# Side-chain replacements in a minibinder against a spermine/spermidine acetyltransferase

The target is a spermine/spermidine acetyltransferase from the PVC group of bacteria.

Target sequence: MVDRSKCEIRISVPEDEIYLTRWLLNPESLLYFPMSDPREVQQSVRIWLDYYKREAVWTALWEGEPCGSAVLNLQPYEKFAHQCLLSIIVDEEYRNKGIGTALMEVLIENAKEKFHIEILHLEVYGGNPAISLYKRFGFKEFGSQDHFIKEPGGGYRSKVYMERRL

Starting binder, 86 residues: MNKKELIKAIKEQKDKVKKFIKKHKDSDKKIIEMLEVLLDLLDKLLDRVEESEEDNDKNLIRAFRALSEMIQEEKQKVLKKEKEKQ

Predicted structure:
Amino acid sequence: MVDRSKCEIRISVPEDEIYLTRWLLNPESLLYFPMSDPREVQQSVRIWLDYYKREAVWTALWEGEPCGSAVLNLQPYEKFAHQCLLSIIVDEEYRNKGIGTALMEVLIENAKEKFHIEILHLEVYGGNPAISLYKRFGFKEFGSQDHFIKEPGGGYRSKVYMERRL
Amino acid sequence: MNKKELIKAIKEQKDKVKKFIKKHKDSDKKIIEMLEVLLDLLDKLLDRVEESEEDNDKNLIRAFRALSEMIQEEKQKVLKKEKEKQ
């Protein structure tokens, strides 16, 4: 599915903050994330990438160019350590190259083998095309909240909760 | 671009962005906040370059070019909005 001669997945490094900021500031991407201004994006990016210290965040490169990221938001409490929230983003310019699939494969493998996670879960807004990716990886919806997001123009979107047992 | 040249280029870009923000402080608040975020990223990149032992780190050079492109894009948004108000 992904051309492995062109796609590399590595543990993220601090300078990837620049690329993640660029991706999250893209208006098309922001439709599917809660941030509404640059300072909110900056805060979210710092939290996301700080997981490099635990080797729990990855950057995808296409022909050497950073093009996406995935993170395991590891639980701080031992009682919850068997479960984990994931997040993923792919640069809009690099869609349809299998990068999301490659990131998800690396994330799931590390969740199982390195972190001994038993349950992965995620939150996704209604209409997000990533829902089809999650379903292909065996994630199932277990809940939703209608009217979770109030759009500046007055519309609403739901928030969907999905999980997969590993 | 060697390490010395990259440090100089980053410092010059920081100064230019600071001056641009000050000159346009009454412009669109979100665009100015974006430039402030980008300035913070320049500071962090400068620290990374100064700490690097490599004289010709292509990853840091690529990061600086990406950041410079983002800055230019935001500057153009400010200038366009100011023309539209005239």

The site is largely helical. Target I18, T21, L25 and P38 offer packing surface, bordered by acidic E15, E17, D37 and E65 and basic R22 and R39. The binder meets it with helices 2 and 3.

All structures, and all judgments of whether binding rises, falls or holds, come from computation rather than measurement. Each candidate is made from, and compared with, the best design so far, called the baseline.

## R62K

R62K increases predicted affinity. On binder helix 3, R62 forms a salt bridge with target E65 and a hydrogen bond to the backbone of target G64. Lysine keeps the positive charge and the hydrogen bond but drops the bridge, and binder L45 loses its contact with target I18. These losses do not explain the gain. K62 enters the baseline.

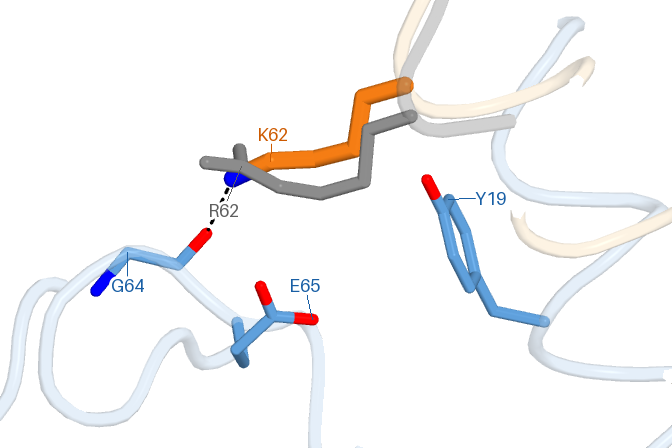
R62K beside target Y19, G64 and E65, with the old side chain in gray, the new one in orange and target residues in blue. In every panel, a dashed line is a polar contact in that particular model; the description keeps to bonds found in a majority of the models.

## K30Q/A63Y/M70W

With K30Q/A63Y/M70W, the binder is far less likely to bind, by the model. In the baseline, K30 on helix 2 hydrogen-bonds to the backbone of target S36. On helix 3, A63 grazes target E15, I18 and Y19, and M70 rests against target R22.

The candidate has no reliable modelled placement, so its contacts cannot be read. Two large aromatic rings may crowd the face of helix 3, but no single replacement can be blamed. The baseline stands.

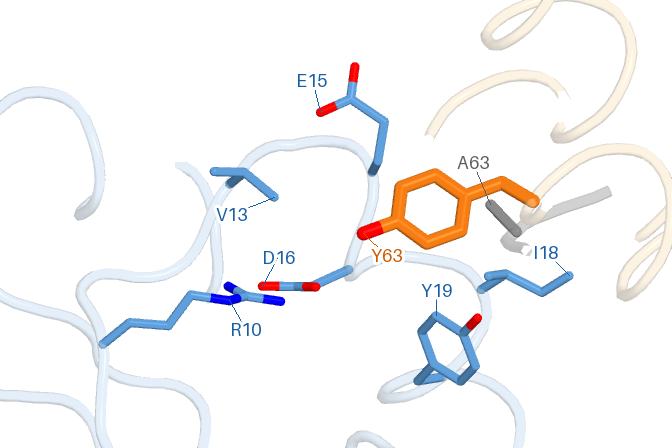
A63Y with target V13, E15, I18 and Y19 among the surrounding residues.

## N59R

N59R ranks far better. N59, on binder helix 3, has no consistent contact with the target. The longer arginine lies against target V13 and forms a salt bridge with target E15, which probably outweighs its approach to the like-charged target R10. Elsewhere, binder E33 gains packing on target P38 and R39, while binder K62 loses its hydrogen bond. R59 is carried forward.

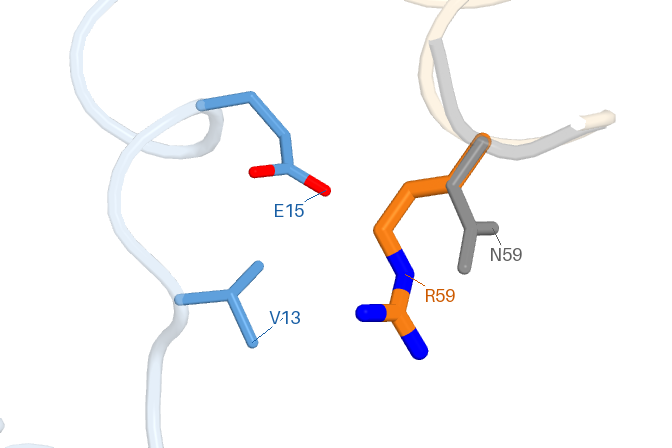
N59R with target V13 and E15.

## K30M/E33M

K30M/E33M is predicted to improve binding. Both positions lie on binder helix 2, where K30 bonds to the backbone of target S36 and E33 puts a negative charge near target D37. M30 exchanges the hydrogen bond for packing against target D37 and P38. M33 keeps the glutamate's contacts with target P38 and R39 and also packs against D37.

Relief of repulsion and added nonpolar contact are plausible causes, although the two contributions cannot be separated. Both methionines join the baseline.

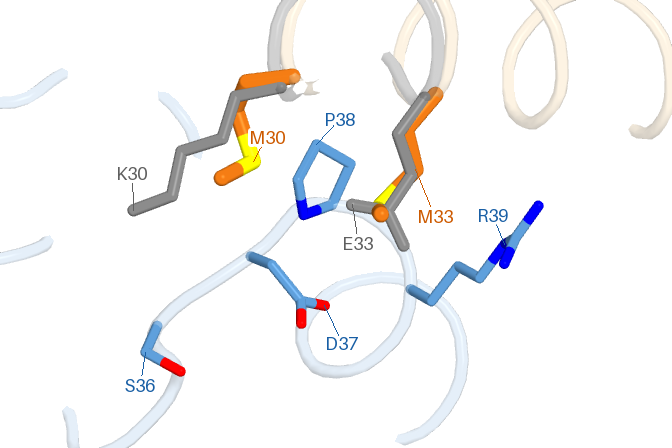
K30M and E33M with target S36, D37, P38 and R39.

## K44E

K44E leaves predicted affinity essentially unchanged. K44, on binder helix 2, forms a salt bridge with target E17. Glutamate instead pairs with target R46 and faces a like charge in E17, while binder A63 loses contact with target E15. Between oppositely charged neighbors, either sign appears to find a partner. The baseline keeps K44.

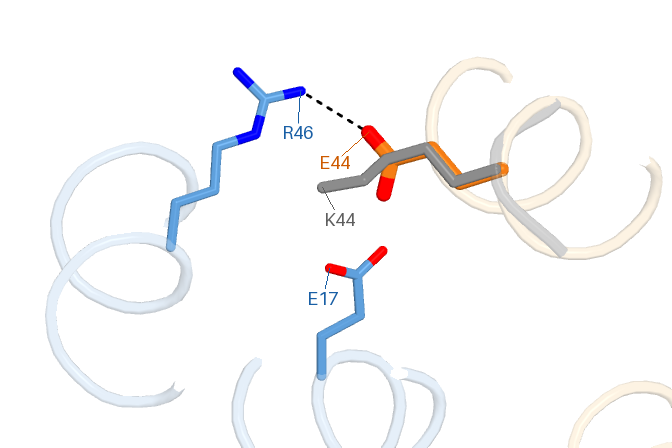
K44E with target E17 and R46.

## I21L/L38Y/I61T

The I21L/L38Y/I61T candidate ranks better. Binder positions 21, on helix 1, and 61, on helix 3, make no lasting target contact before or after. On helix 2, Y38 reaches target L25, which the leucine does not, and binder M70 gains contact with target I18.

An aromatic ring against leucine is a reasonable source of the gain, but the other replacements could act through the binder's own fold. All three are retained.

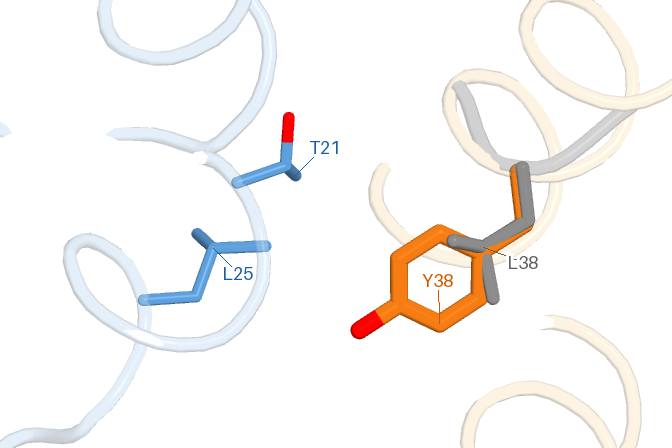
L38Y with target T21 and L25.

## M33F/V37W/R59G

M33F/V37W/R59G ranks about level with the baseline. F33 keeps target P38 and R39 and trades D37 for Q42. On binder helix 2, V37 touches target P38, R39 and Q42, whereas W37 spreads over T21, L25, V41 and Q42. G59 gives up the arginine's contacts with target V13 and E15 and only brushes Y19.

Binder E36 and D40 lose their bridges to target R39, and binder Y38 leaves target L25. Meanwhile, binder K62 gains hydrogen bonds to target Y19 and G64, and binder M70 reaches target T21. Gains and losses may cancel, so the tie does not show that R59 is dispensable on its own. The candidate is not adopted.

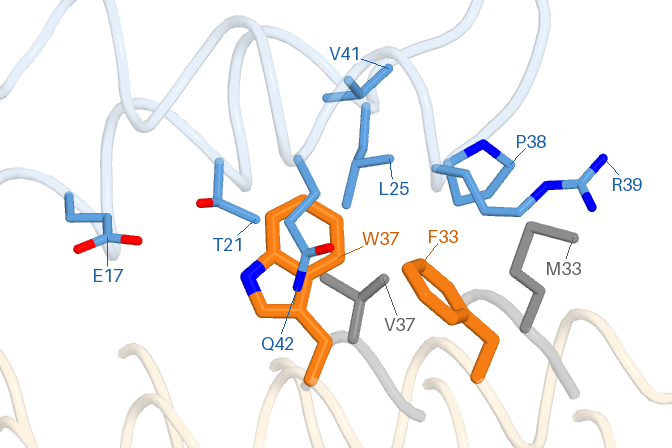
M33F and V37W with target T21, L25, P38, R39, V41 and Q42.

## L41E

Predicted affinity decreases with L41E. The leucine, on binder helix 2, packs against target E17, I18 and T21. Glutamate touches only E17, whose charge it shares, and binder R59 loses its bridge to target E15. Lost nonpolar packing and added repulsion probably both contribute. L41 stays.

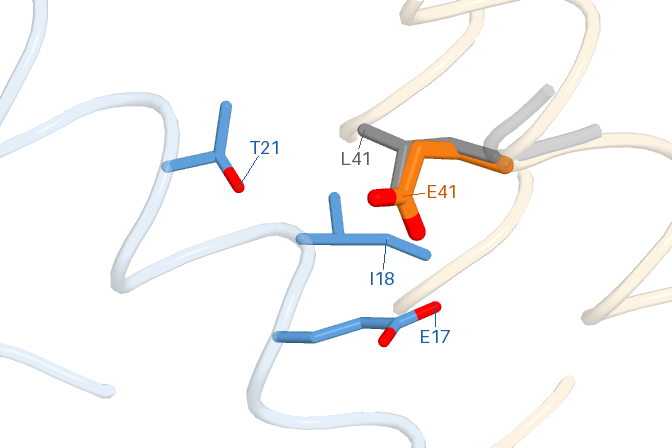
L41E with target E17, I18 and T21.

## Q76A

Q76A has no appreciable effect on predicted binding. Neither side chain at this position on binder helix 3 engages the target consistently, which fits the neutral result. The baseline retains Q76.

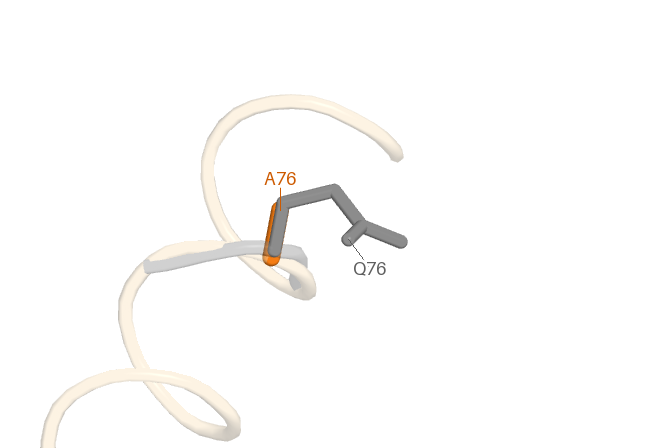
Q76A, with no target residue close enough to be drawn.

## K62S/A63F

K62S/A63F is predicted to impair binding severely. In the current baseline, K62 bridges to target E65, and A63 sits against target E15 and Y19, with a backbone hydrogen bond to Y19. Serine loses the bridge and only skims Y19. Phenylalanine adds contact with target I18, but the backbone bond disappears.

Binder R59 also loses target E15, and binder R48 loses target P14. Binder K44 packs against target E17 but nears the like-charged R46. The ring may displace its neighbors, though its effect is confounded with the loss of lysine. Neither replacement is kept.

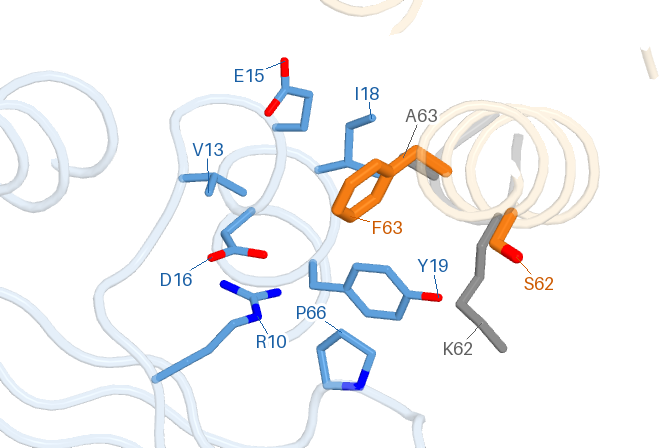
K62S and A63F with target V13, E15, I18, Y19 and P66 among the nearby residues.

## V37M/L41N

V37M/L41N ranks far worse. M37 keeps target P38 and Q42 and exchanges R39 for T21. The polar N41 retains only target I18 from the leucine's contacts. Binder L45 loses I18, binder D40 switches its bridge from target R39 to R46, and binder K44 approaches that same arginine.

Poorer packing at position 41 would agree with L41E, but the methionine may share responsibility. The baseline is unchanged.

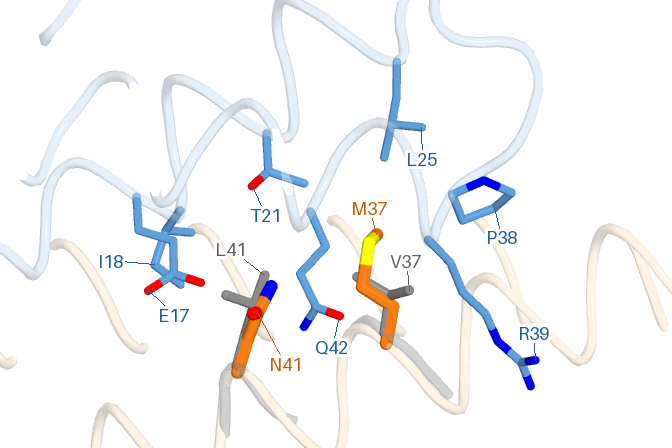
V37M and L41N with target E17, I18, T21, P38, R39 and Q42.

## M34E/D57I

By the model, M34E/D57I is more likely to bind. On binder helix 2, E34 packs against target L25 and P38 just as methionine does. Position 57, on helix 3, has no persistent target contact in either form. Binder R59 loses its unfavorable proximity to target R10, but also its packing against E15. The contacts give no clear explanation for the gain. Both replacements enter the baseline.

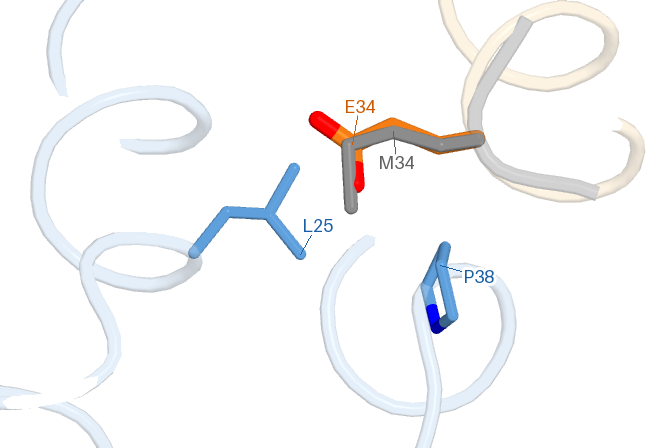
M34E with target L25 and P38.

## L67H

L67H sharply decreases predicted affinity. Both side chains, on binder helix 3, touch target I18, and no other contact changes, so the contacts alone do not account for the drop. A polar imidazole is probably a poorer partner than leucine for this hydrophobic residue. L67 remains.

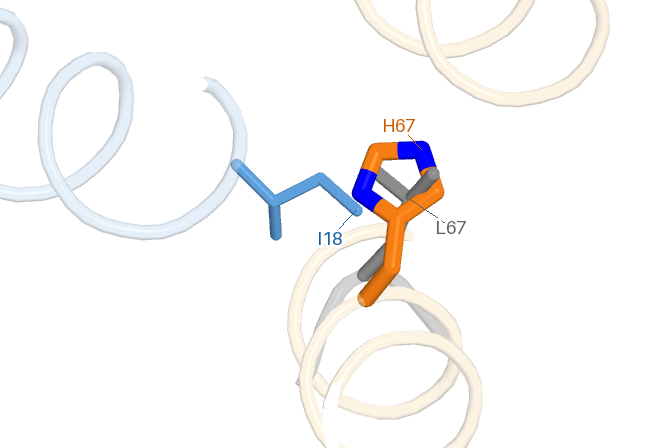
L67H with target I18.

## A63H

The A63H candidate ranks worse. Like alanine, histidine packs against target E15 and Y19, and a hydrogen bond to Y19 is still present. Binder R48 gains contact with target E15 and binder M70 with Y19, but binder L45 loses target I18 and binder R59 loses V13.

Together with the tyrosine and phenylalanine candidates, this suggests that a ring at position 63 disturbs a close fit. A63 is kept.

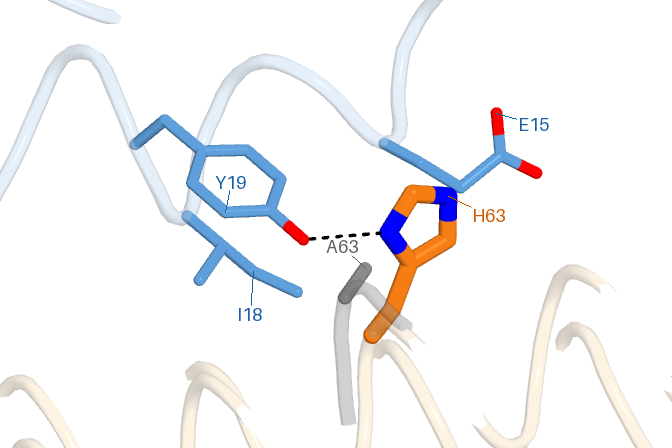
A63H with target E15, I18 and Y19.

## L41K

L41K is predicted to impair binding. Lysine forms a salt bridge with target E17 and both packs against and hydrogen-bonds to target T21. However, it loses the leucine's contact with target I18, and binder K44 loses its own bridge to E17, so the charge pair merely changes hands. Since both charges fare worse here, nonpolar packing seems to matter more than pairing with E17. The baseline keeps L41.

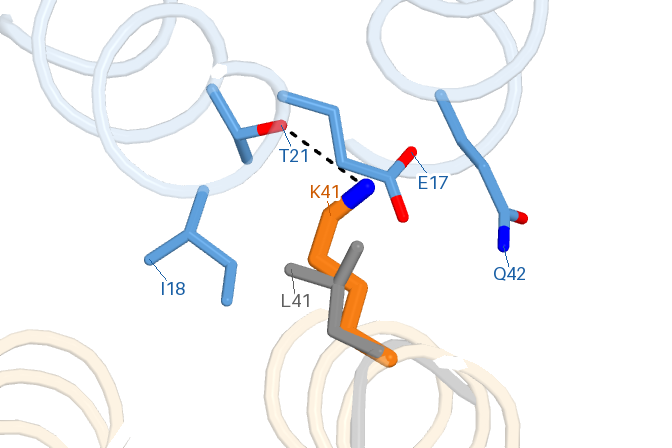
L41K with target E17, I18, T21 and Q42.

## Final design

The best design overall carries I21L/K30M/E33M/M34E/L38Y/D57I/N59R/I61T/R62K. It ranks far better than the starting binder, and its interface is predicted with confidence.

Final sequence: MNKKELIKAIKEQKDKVKKFLKKHKDSDKMIIMELEVYLDLLDKLLDRVEESEEDNIKRLTKAFRALSEMIQEEKQKVLKKEKEKQ

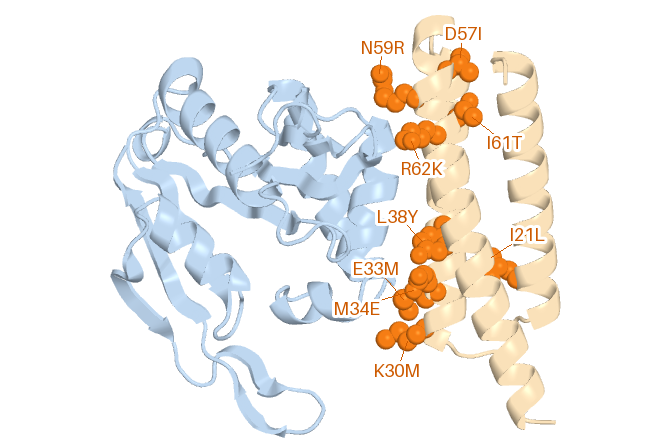
The final complex, with the target in pale blue, the binder in pale orange and side chains that differ from the start as orange spheres.

## What the predictions favor

The predictions favor a nonpolar center around target I18, supplied by binder L41, L45, L67 and M70. The evidence is strongest for leucine at 41 and 67. Beside it, binder position 63 is best left as alanine against target E15 and Y19.

Toward target L25, D37 and P38, the favored binder residues are M30, M33 and Y38, although each arrives with other replacements. Binder V37 and E34 complete this patch, so a charge is tolerated at 34.

Around the center, long charged side chains meet opposite charges. Binder R59, which gives the largest predicted gain from a single replacement, pairs with target E15, as does binder R48. At binder position 62, near target E65, lysine ranks above arginine. Binder E36 and D40 pair with target R39, and position 44 accepts either charge.

The predictions argue against charged or polar residues at binder position 41, histidine at 67 and rings at 63, even when the replacement adds a salt bridge or a new packing contact.